# Fitting a minibinder to a Fulvivirga NTF2 family protein

The target, a nuclear transport factor 2 (NTF2) family protein from Fulvivirga: MDTLSDIAVADKFYESFARRDIDGMLSCYHDDVTFEDPAFGKLTGSKAHNMWRMLLQQGDAGLKITHTTPIVKNDKVVTNWEAHYKFSKTGRQVHNIITANMIIKDGKIIDHKDAFDIWRWSRMALGTTGLLLGFTPLVKNKIRSQALKALKKFESQQ

The starting design, a 64-residue minibinder with three helices: ESAFERLAKAISEAVDNGEPASPEIFDLIREWLNSPDEEDADVTPWDLMYLYQRYLRLVEITAQ

Co-folded model of the target and the binder:
Amino acid sequence: MDTLSDIAVADKFYESFARRDIDGMLSCYHDDVTFEDPAFGKLTGSKAHNMWRMLLQQGDAGLKITHTTPIVKNDKVVTNWEAHYKFSKTGRQVHNIITANMIIKDGKIIDHKDAFDIWRWSRMALGTTGLLLGFTPLVKNKIRSQALKALKKFESQQ
Amino acid sequence: ESAFERLAKAISEAVDNGEPASPEIFDLIREWLNSPDEEDADVTPWDLMYLYQRYLRLVEITAQ
């Protein structure tokens, strides 16, 4: 692992994202990349590439992307990045904070996992919290199903 | 107004006010879970990421 070179790849990915430069972003990806996030779950290869194409195409015109200087931790490049955009259904200003963990090989991102900044979860909750936790797998599965359906529709229209 | 829109609005309002999940929100979750995908044809992945982030925030608020 060349630490400076790998950091530069992650920087290029998010700088390209901020410019809405899809070709710049995808140039950082290995053809066989594995991507994972809370909404789509795990996507490989062309599905991961098409997911980014779809996000940029459907993103709010005022979408603003920023990121922190990537650091190397446990043989992964860790980058915190933020998205500021308007939620299309209500017009509310949204600020998402995401932690990306990347594995970079031969100057290409081969594995990329995004996680929302989620800090505290109560265990074994009863009552209202327990009911909500019981719904969480169903909510997550429906979100994943709808996200994958949107990607499939986008692919069919290319 | 779709089931997705009603749920997203209710969750966002509860989170903005620091309020735990209400019986109304559980009904809205059930409605959305059972709604046909055709009603959500214009829901983008950005919208889905927003809903999930707010949902997880609501879980956190409800857990105190």

The site on the target mixed oily and charged surfaces. Phe40, Met54 and Leu55 offered one hydrophobic patch, and the helical stretch from Leu131 to Ile143 another. Strands contributed Tyr85, Phe87 and Phe116, while Lys89, Arg92, Lys142 and Lys149 supplied positive charge.

Every structure and outcome here came from a prediction model, with nothing measured in a lab. Each mutant was made from the running best binder and compared with it. At first that was the starting design, which the model could not place on the target with confidence.

## The binder's helices and the loop before helix 3

The predicted interaction made by the Phe26→Tyr/Asp42→Trp/Leu48→Met mutant kept roughly the strength of the running best. It added a hydroxyl in helix 2, swapped a loop acid for a large ring and put a more flexible side chain in helix 3. Its position on the target stayed uncertain, and the changes were not kept.

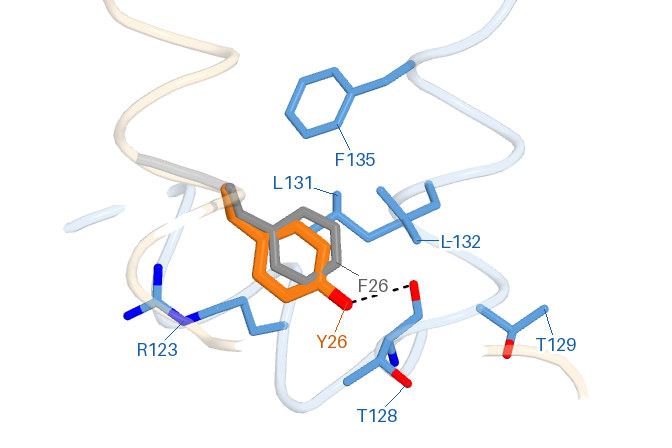
Phe26→Tyr near target Leu131, Leu132 and Phe135, with the old binder laid onto the new pose, the old side chain in gray, the new one in orange and target residues in blue. In every panel, a dashed line is a polar contact in that particular model; the discussion ignores those that don't recur across predictions.

Effect on affinity of Phe26→Ile: essentially none expected. Trading the helix 2 ring for a branched aliphatic side chain kept the position hydrophobic and left the binding mode unresolved.

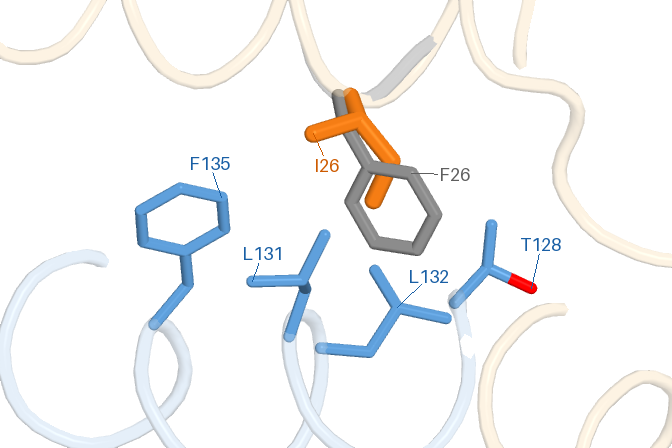
Phe26→Ile near target Thr128, Leu132 and Phe135, with the old binder overlaid on the new pose.

Introducing Ala41→Asp gave no real shift in predicted binding. It put a negative charge in the loop before helix 3, but no reliable placement emerged to show whether that charge had a partner.

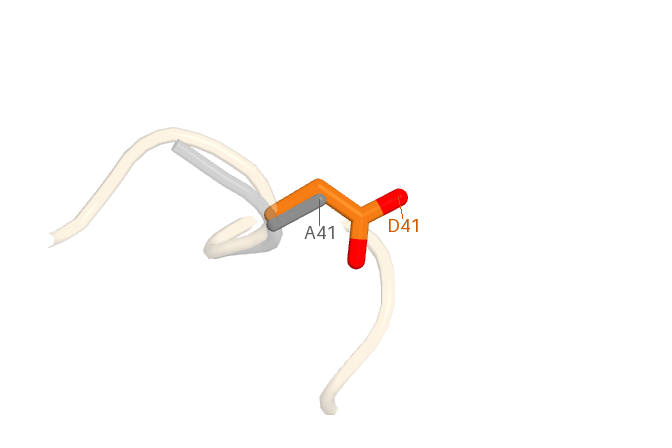
Ala41→Asp, with no target residue close enough to be drawn.

Next came Glu5→Met/Asp16→Ser, and the computed verdict was neutral. Helix 1 lost two acids, one to a hydrophobic side chain and one to a small polar one. The docking remained too doubtful to interpret.

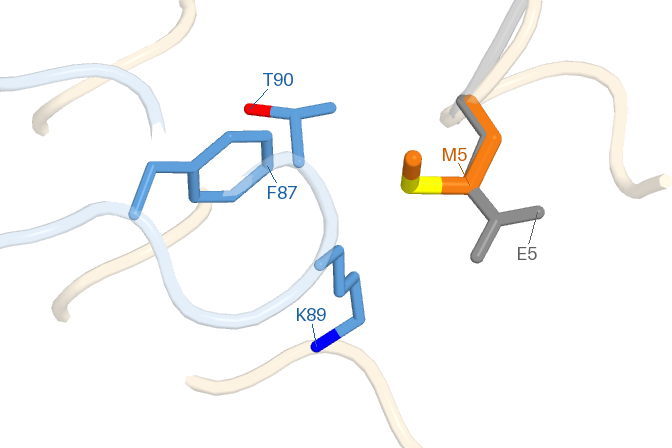
Glu5→Met beside target Phe87, Lys89 and Thr90.

Leu33→Arg/Asp47→Leu was worth a look because it impaired predicted binding. Helix 2 traded a hydrophobic residue for a charged one, and helix 3 did the reverse. Without trustworthy contacts, the loss could not be traced to either.

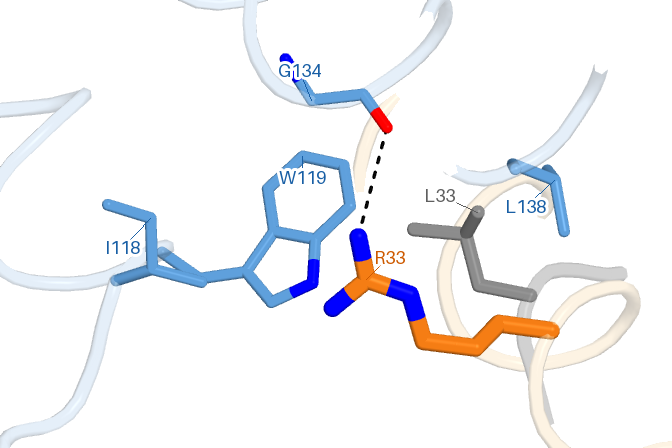
Leu33→Arg near target Ile118, Trp119 and Leu138, with the old binder overlaid on the new pose.

The modelled interaction of the Pro45→Ile mutant stayed about as strong as that of the running best. Replacing proline frees a backbone NH, and isoleucine brought more hydrophobic bulk to the start of helix 3. On its own, this did not settle the binder on the target.

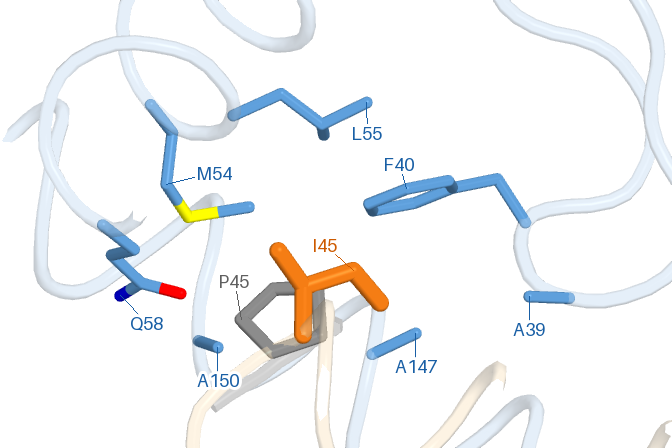
Pro45→Ile among target Phe40, Met54, Leu55 and Gln58.

The expected effect of Glu5→Arg/Phe26→Met on affinity was negligible. A reversed charge in helix 1 and a flexible replacement for the ring at binder position 26 still produced no dependable interface.

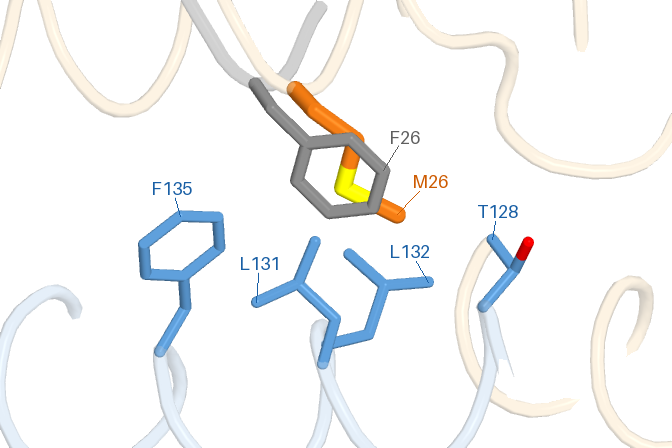
Phe26→Met near target Leu131, Leu132 and Phe135.

Introducing Leu33→Asp/Tyr55→Leu brought a decline in predicted binding. The binder's Leu33 had again given way to a charge, hinting that it was better left hydrophobic. However, helix 3 also lost an aromatic ring, and the complex was too uncertain to separate the effects.

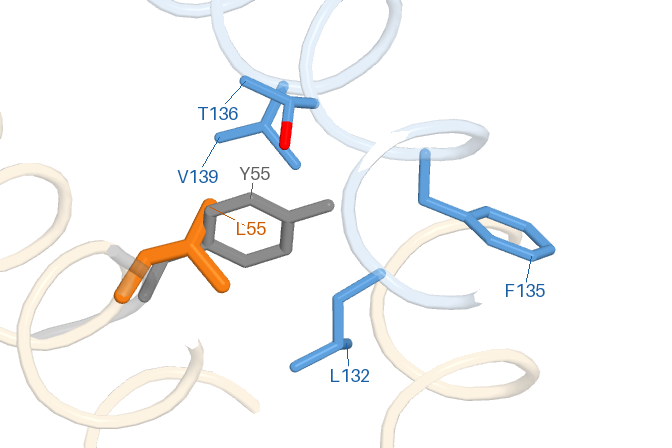
Tyr55→Leu near target Leu132, Phe135, Thr136 and Val139.

For Gln53→Ala/Leu58→Phe, the computed verdict was neutral. Helix 3 lost a polar amide and gained a ring without finding a convincing position on the target. The starting design was still the running best.

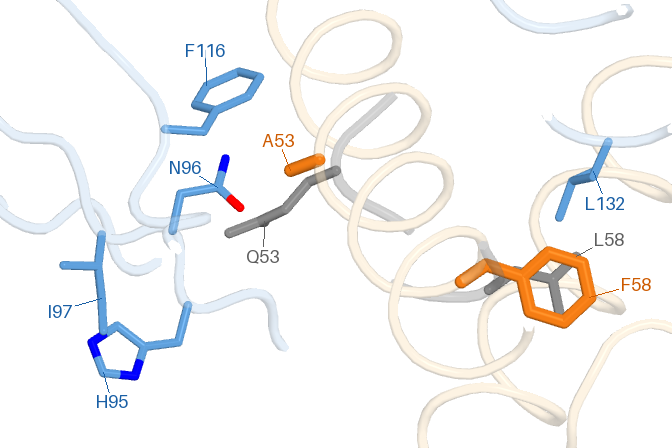
Gln53→Ala/Leu58→Phe with target His95, Asn96, Phe116 and Leu132.

Phe26→Tyr/Pro45→Ile was worth a look because it improved predicted binding, and it became the running best. The model now placed the binder with confidence. Its Tyr26 lay against target Leu131, Leu132 and Phe135. Its Ile45 nestled among target Phe40, Met54, Leu55 and Ala147, with a backbone hydrogen bond to target Gln58.

Both changes had appeared in neutral mutants, Pro45→Ile alone and Phe26→Tyr in other company. The benefit therefore seemed to depend on the combination, perhaps because holding two separate hydrophobic patches fixed the binder's orientation. The contacts did not explain what the tyrosine's hydroxyl added.

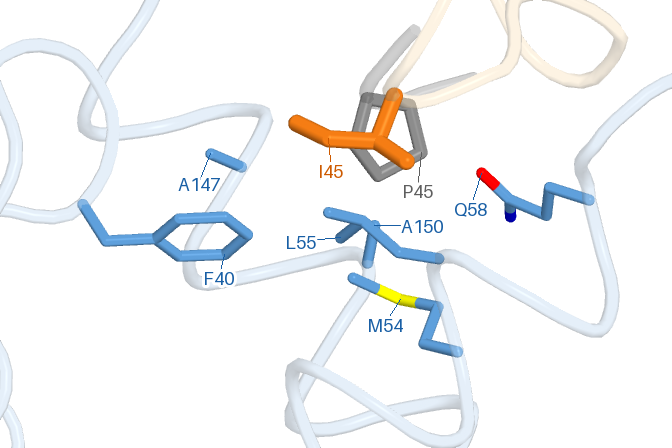
Pro45→Ile among target Phe40, Met54, Leu55, Gln58 and Ala147.

## Around target Tyr85, Lys89 and Leu138

The predicted interaction made by the Glu5→Lys/Trp46→Leu/Glu60→Ile mutant lost a great deal of strength against the running best. The binder's Trp46 had touched target Leu55, Gln58, Gly59, Leu63 and Tyr85, and donated a hydrogen bond to the backbone of that Leu55. A leucine side chain has neither the indole's breadth nor its NH.

Binder Glu60 had also formed a salt bridge with target Arg120, and binder Glu5 had rested against target Lys89, where another lysine could be repelled. Any of these might explain why the mutant no longer docked reliably.

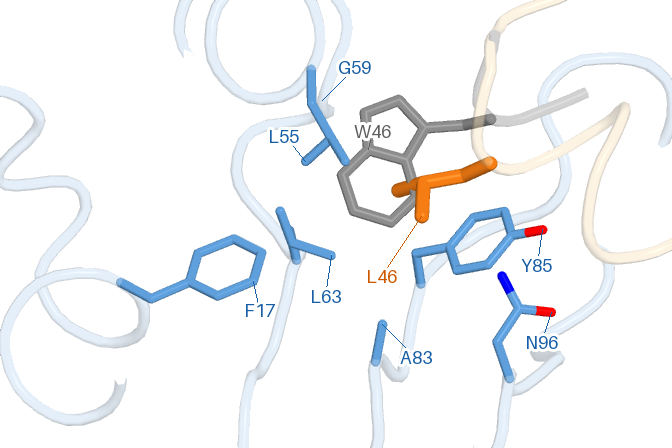
Trp46→Leu among target Leu55, Gly59, Leu63 and Tyr85.

Predicted effect on affinity of Leu33→Phe/Asp42→Asn/Arg57→Thr: detrimental. The binder's Leu33 had fitted among target Phe135, Leu138, Val139 and Lys142, where a rigid ring may have been too bulky. Its Asp42 had made a salt bridge with target Lys89, which neutral asparagine cannot do, while its Arg57 had no consistent partner on the target. This mutant's placement was also uncertain, so these explanations stayed tentative, and the running best stood.

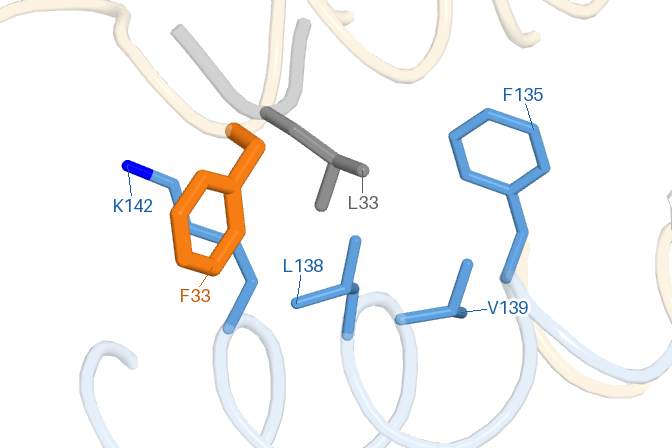
Leu33→Phe among target Phe135, Leu138, Val139 and Lys142.

## Along the face of binder helix 3

Introducing Ile45→Val/Tyr52→Ala gave a large improvement in predicted binding, and both changes were carried forward. The smaller Val45 kept target Phe40, Leu55 and Ala147, let go of Met54, and leaned on Gln58 while retaining the backbone hydrogen bond to it. Binder Tyr52 had reached target Pro38, Phe116, Lys140 and Ile143, whereas alanine touched only Phe116.

Elsewhere, binder Leu48 gained target Ala147, and binder Gln53 formed a hydrogen bond to the backbone of target His95. Binder Leu33 lost target Val139, and binder Asp37 lost its salt bridge to target Lys142. Trimming bulk plausibly let helix 3 seat better, although neither change could claim the gain alone.

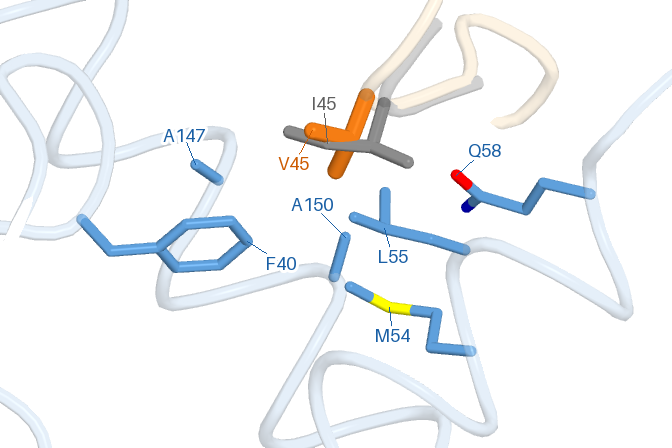
Ile45→Val among target Phe40, Met54, Leu55, Gln58 and Ala147.

Next came Leu56→Ile, and the computed verdict was a gain, making it the running best. The leucine had made no lasting contact with the target, but isoleucine met target Ile118 and Trp121. The two side chains are the same size, so moving the branch nearer the backbone probably presented hydrophobic surface where the target could use it. The gain came even though binder Trp46 lost touch with target Phe17.

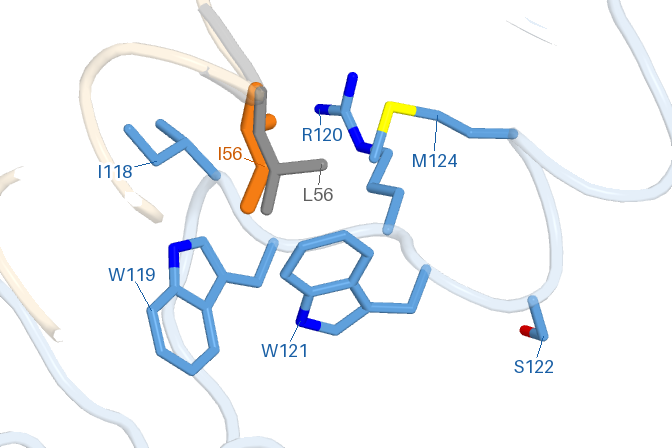
Leu56→Ile near target Ile118, Trp119, Trp121 and Ser122.

Val45→Ile/Val59→Ile was worth a look because it sharply impaired predicted binding. The restored Ile45 regained target Met54 and kept its backbone hydrogen bond, but stopped packing against target Gln58 and Ala147. Binder Ile59 held on to target Leu132 and exchanged Met124 for Leu133.

The effects spread: binder Trp32 and Leu33 picked up target Ile143 and Val139, while binder Phe4, Asp47 and Thr62 lost their respective contacts with target Lys89, Ser88 and Leu132. Extra bulk near both ends of helix 3 may have shifted the whole binder. The mutant was set aside.

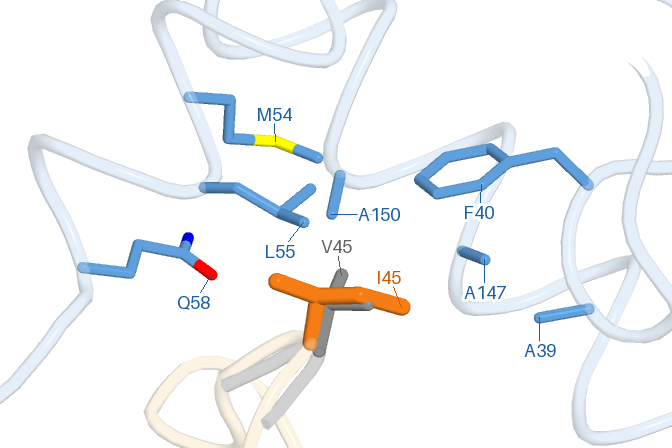
Val45→Ile among target Phe40, Met54, Leu55, Gln58 and Ala147.

## Around target Leu132 and Arg92

The modelled interaction of the Ile29→Met/Leu33→Tyr mutant lost strength against the running best. In helix 2, the longer Met29 reached target Leu132 as well as Phe135. Binder Tyr33 kept target Leu138 and Lys142 and added a backbone hydrogen bond to the latter, but gave up Phe135. Binder Trp32 gained target Ile143.

The new contacts were not enough, and the changes were dropped. As with phenylalanine earlier, a ring at binder position 33 may have fitted less well than leucine, though Met29 could also have been responsible.

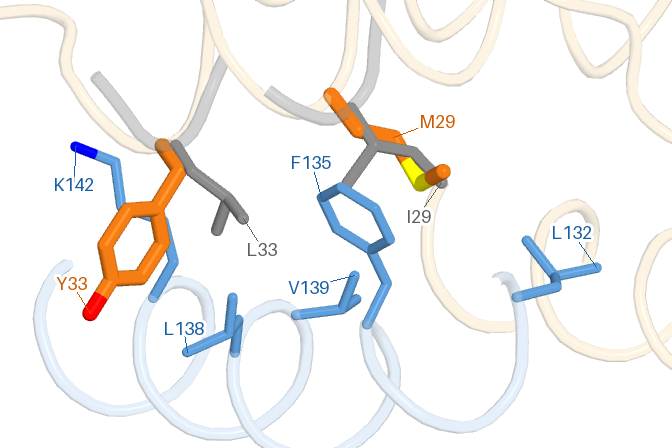
Ile29→Met/Leu33→Tyr near target Leu132, Phe135, Leu138 and Lys142.

The expected effect of Ser12→Asp/Val59→Ile/Ala63→Asp on affinity was beneficial, and all three changes were kept. In helix 1, Ser12 had only grazed target Arg92, whereas aspartate formed a salt bridge with it. At the end of helix 3, Ala63 had touched target Thr128. Asp63 instead lay against target Gly130 and Leu132 and hydrogen bonded to the backbone of Leu132 and Leu133. Exposed NH groups at the start of a helix are natural partners for a carboxylate, which may be why it suited this spot.

Binder Ile59 again traded target Met124 for Leu133, so that change was at least tolerable here, casting more suspicion on Val45→Ile in the earlier loss. Binder Trp32 gained target Ile143, while binder Ala21 and Val45 lost packing against target Leu132 and Gln58, and binder Tyr50 lost a backbone hydrogen bond to target Tyr85. The share of each change in the gain remained unknown.

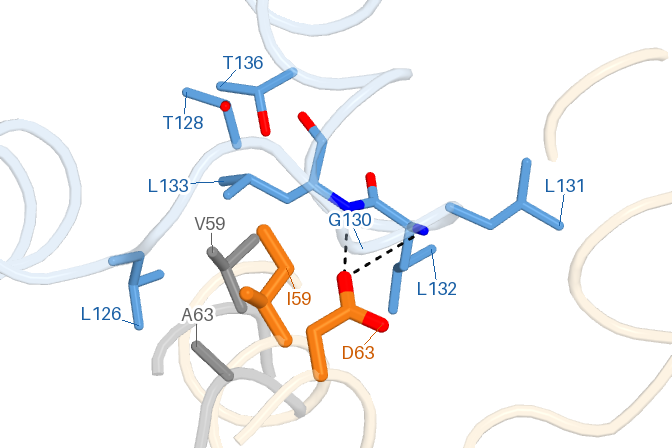
Val59→Ile/Ala63→Asp near target Thr128, Gly130, Leu132 and Leu133.

## The interface as a whole

The best design overall carried Ser12→Asp/Phe26→Tyr/Pro45→Val/Tyr52→Ala/Leu56→Ile/Val59→Ile/Ala63→Asp. It was predicted to bind far better than the start, with a confidently modelled interface.

Its sequence: ESAFERLAKAIDEAVDNGEPASPEIYDLIREWLNSPDEEDADVTVWDLMYLAQRYIRLIEITDQ

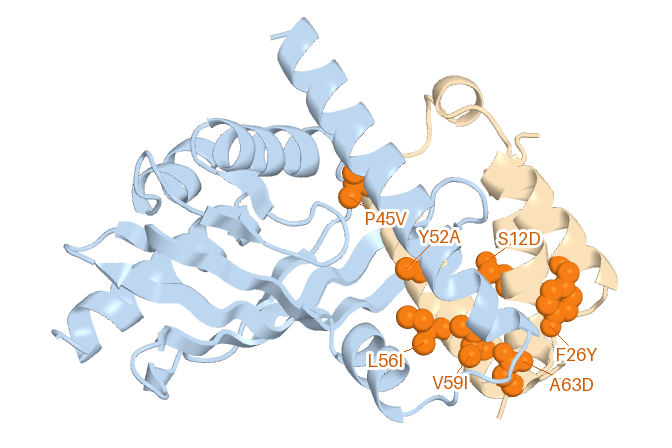
The final complex, with the target in pale blue, the binder in pale orange and the side chains that differ from the start as orange spheres.

The predictions favored a binder built around a closely fitting helix 3. That meant a compact valine at 45 against target Phe40 and Leu55, tryptophan at 46 beside target Leu55 and Tyr85, a small residue at 52, and isoleucine at 56 against target Ile118. Binder Gln53 and Tyr55 added hydrogen bonds, including to target Asn96 and Thr136. From helix 2, Tyr26, Ile29, Trp32 and Leu33 covered the target's hydrophobic stretch from Leu131 to Ile143.

Around that core, the predictions favored acids: binder Asp12 and Asp16 for target Arg92, and binder Asp63 for the target backbone at Leu132 and Leu133. In the loop before helix 3, binder Asp37 paired with target Lys142, binder Glu38 with target Lys149, and binder Asp42 with target Lys89.

The things to avoid were all inferred from mutants with several changes. The predictions went against charged or aromatic replacements for binder Leu33, shrinking Trp46, removing acids that faced the target's positive charges, and enlarging Val45 once helix 3 had been trimmed to fit.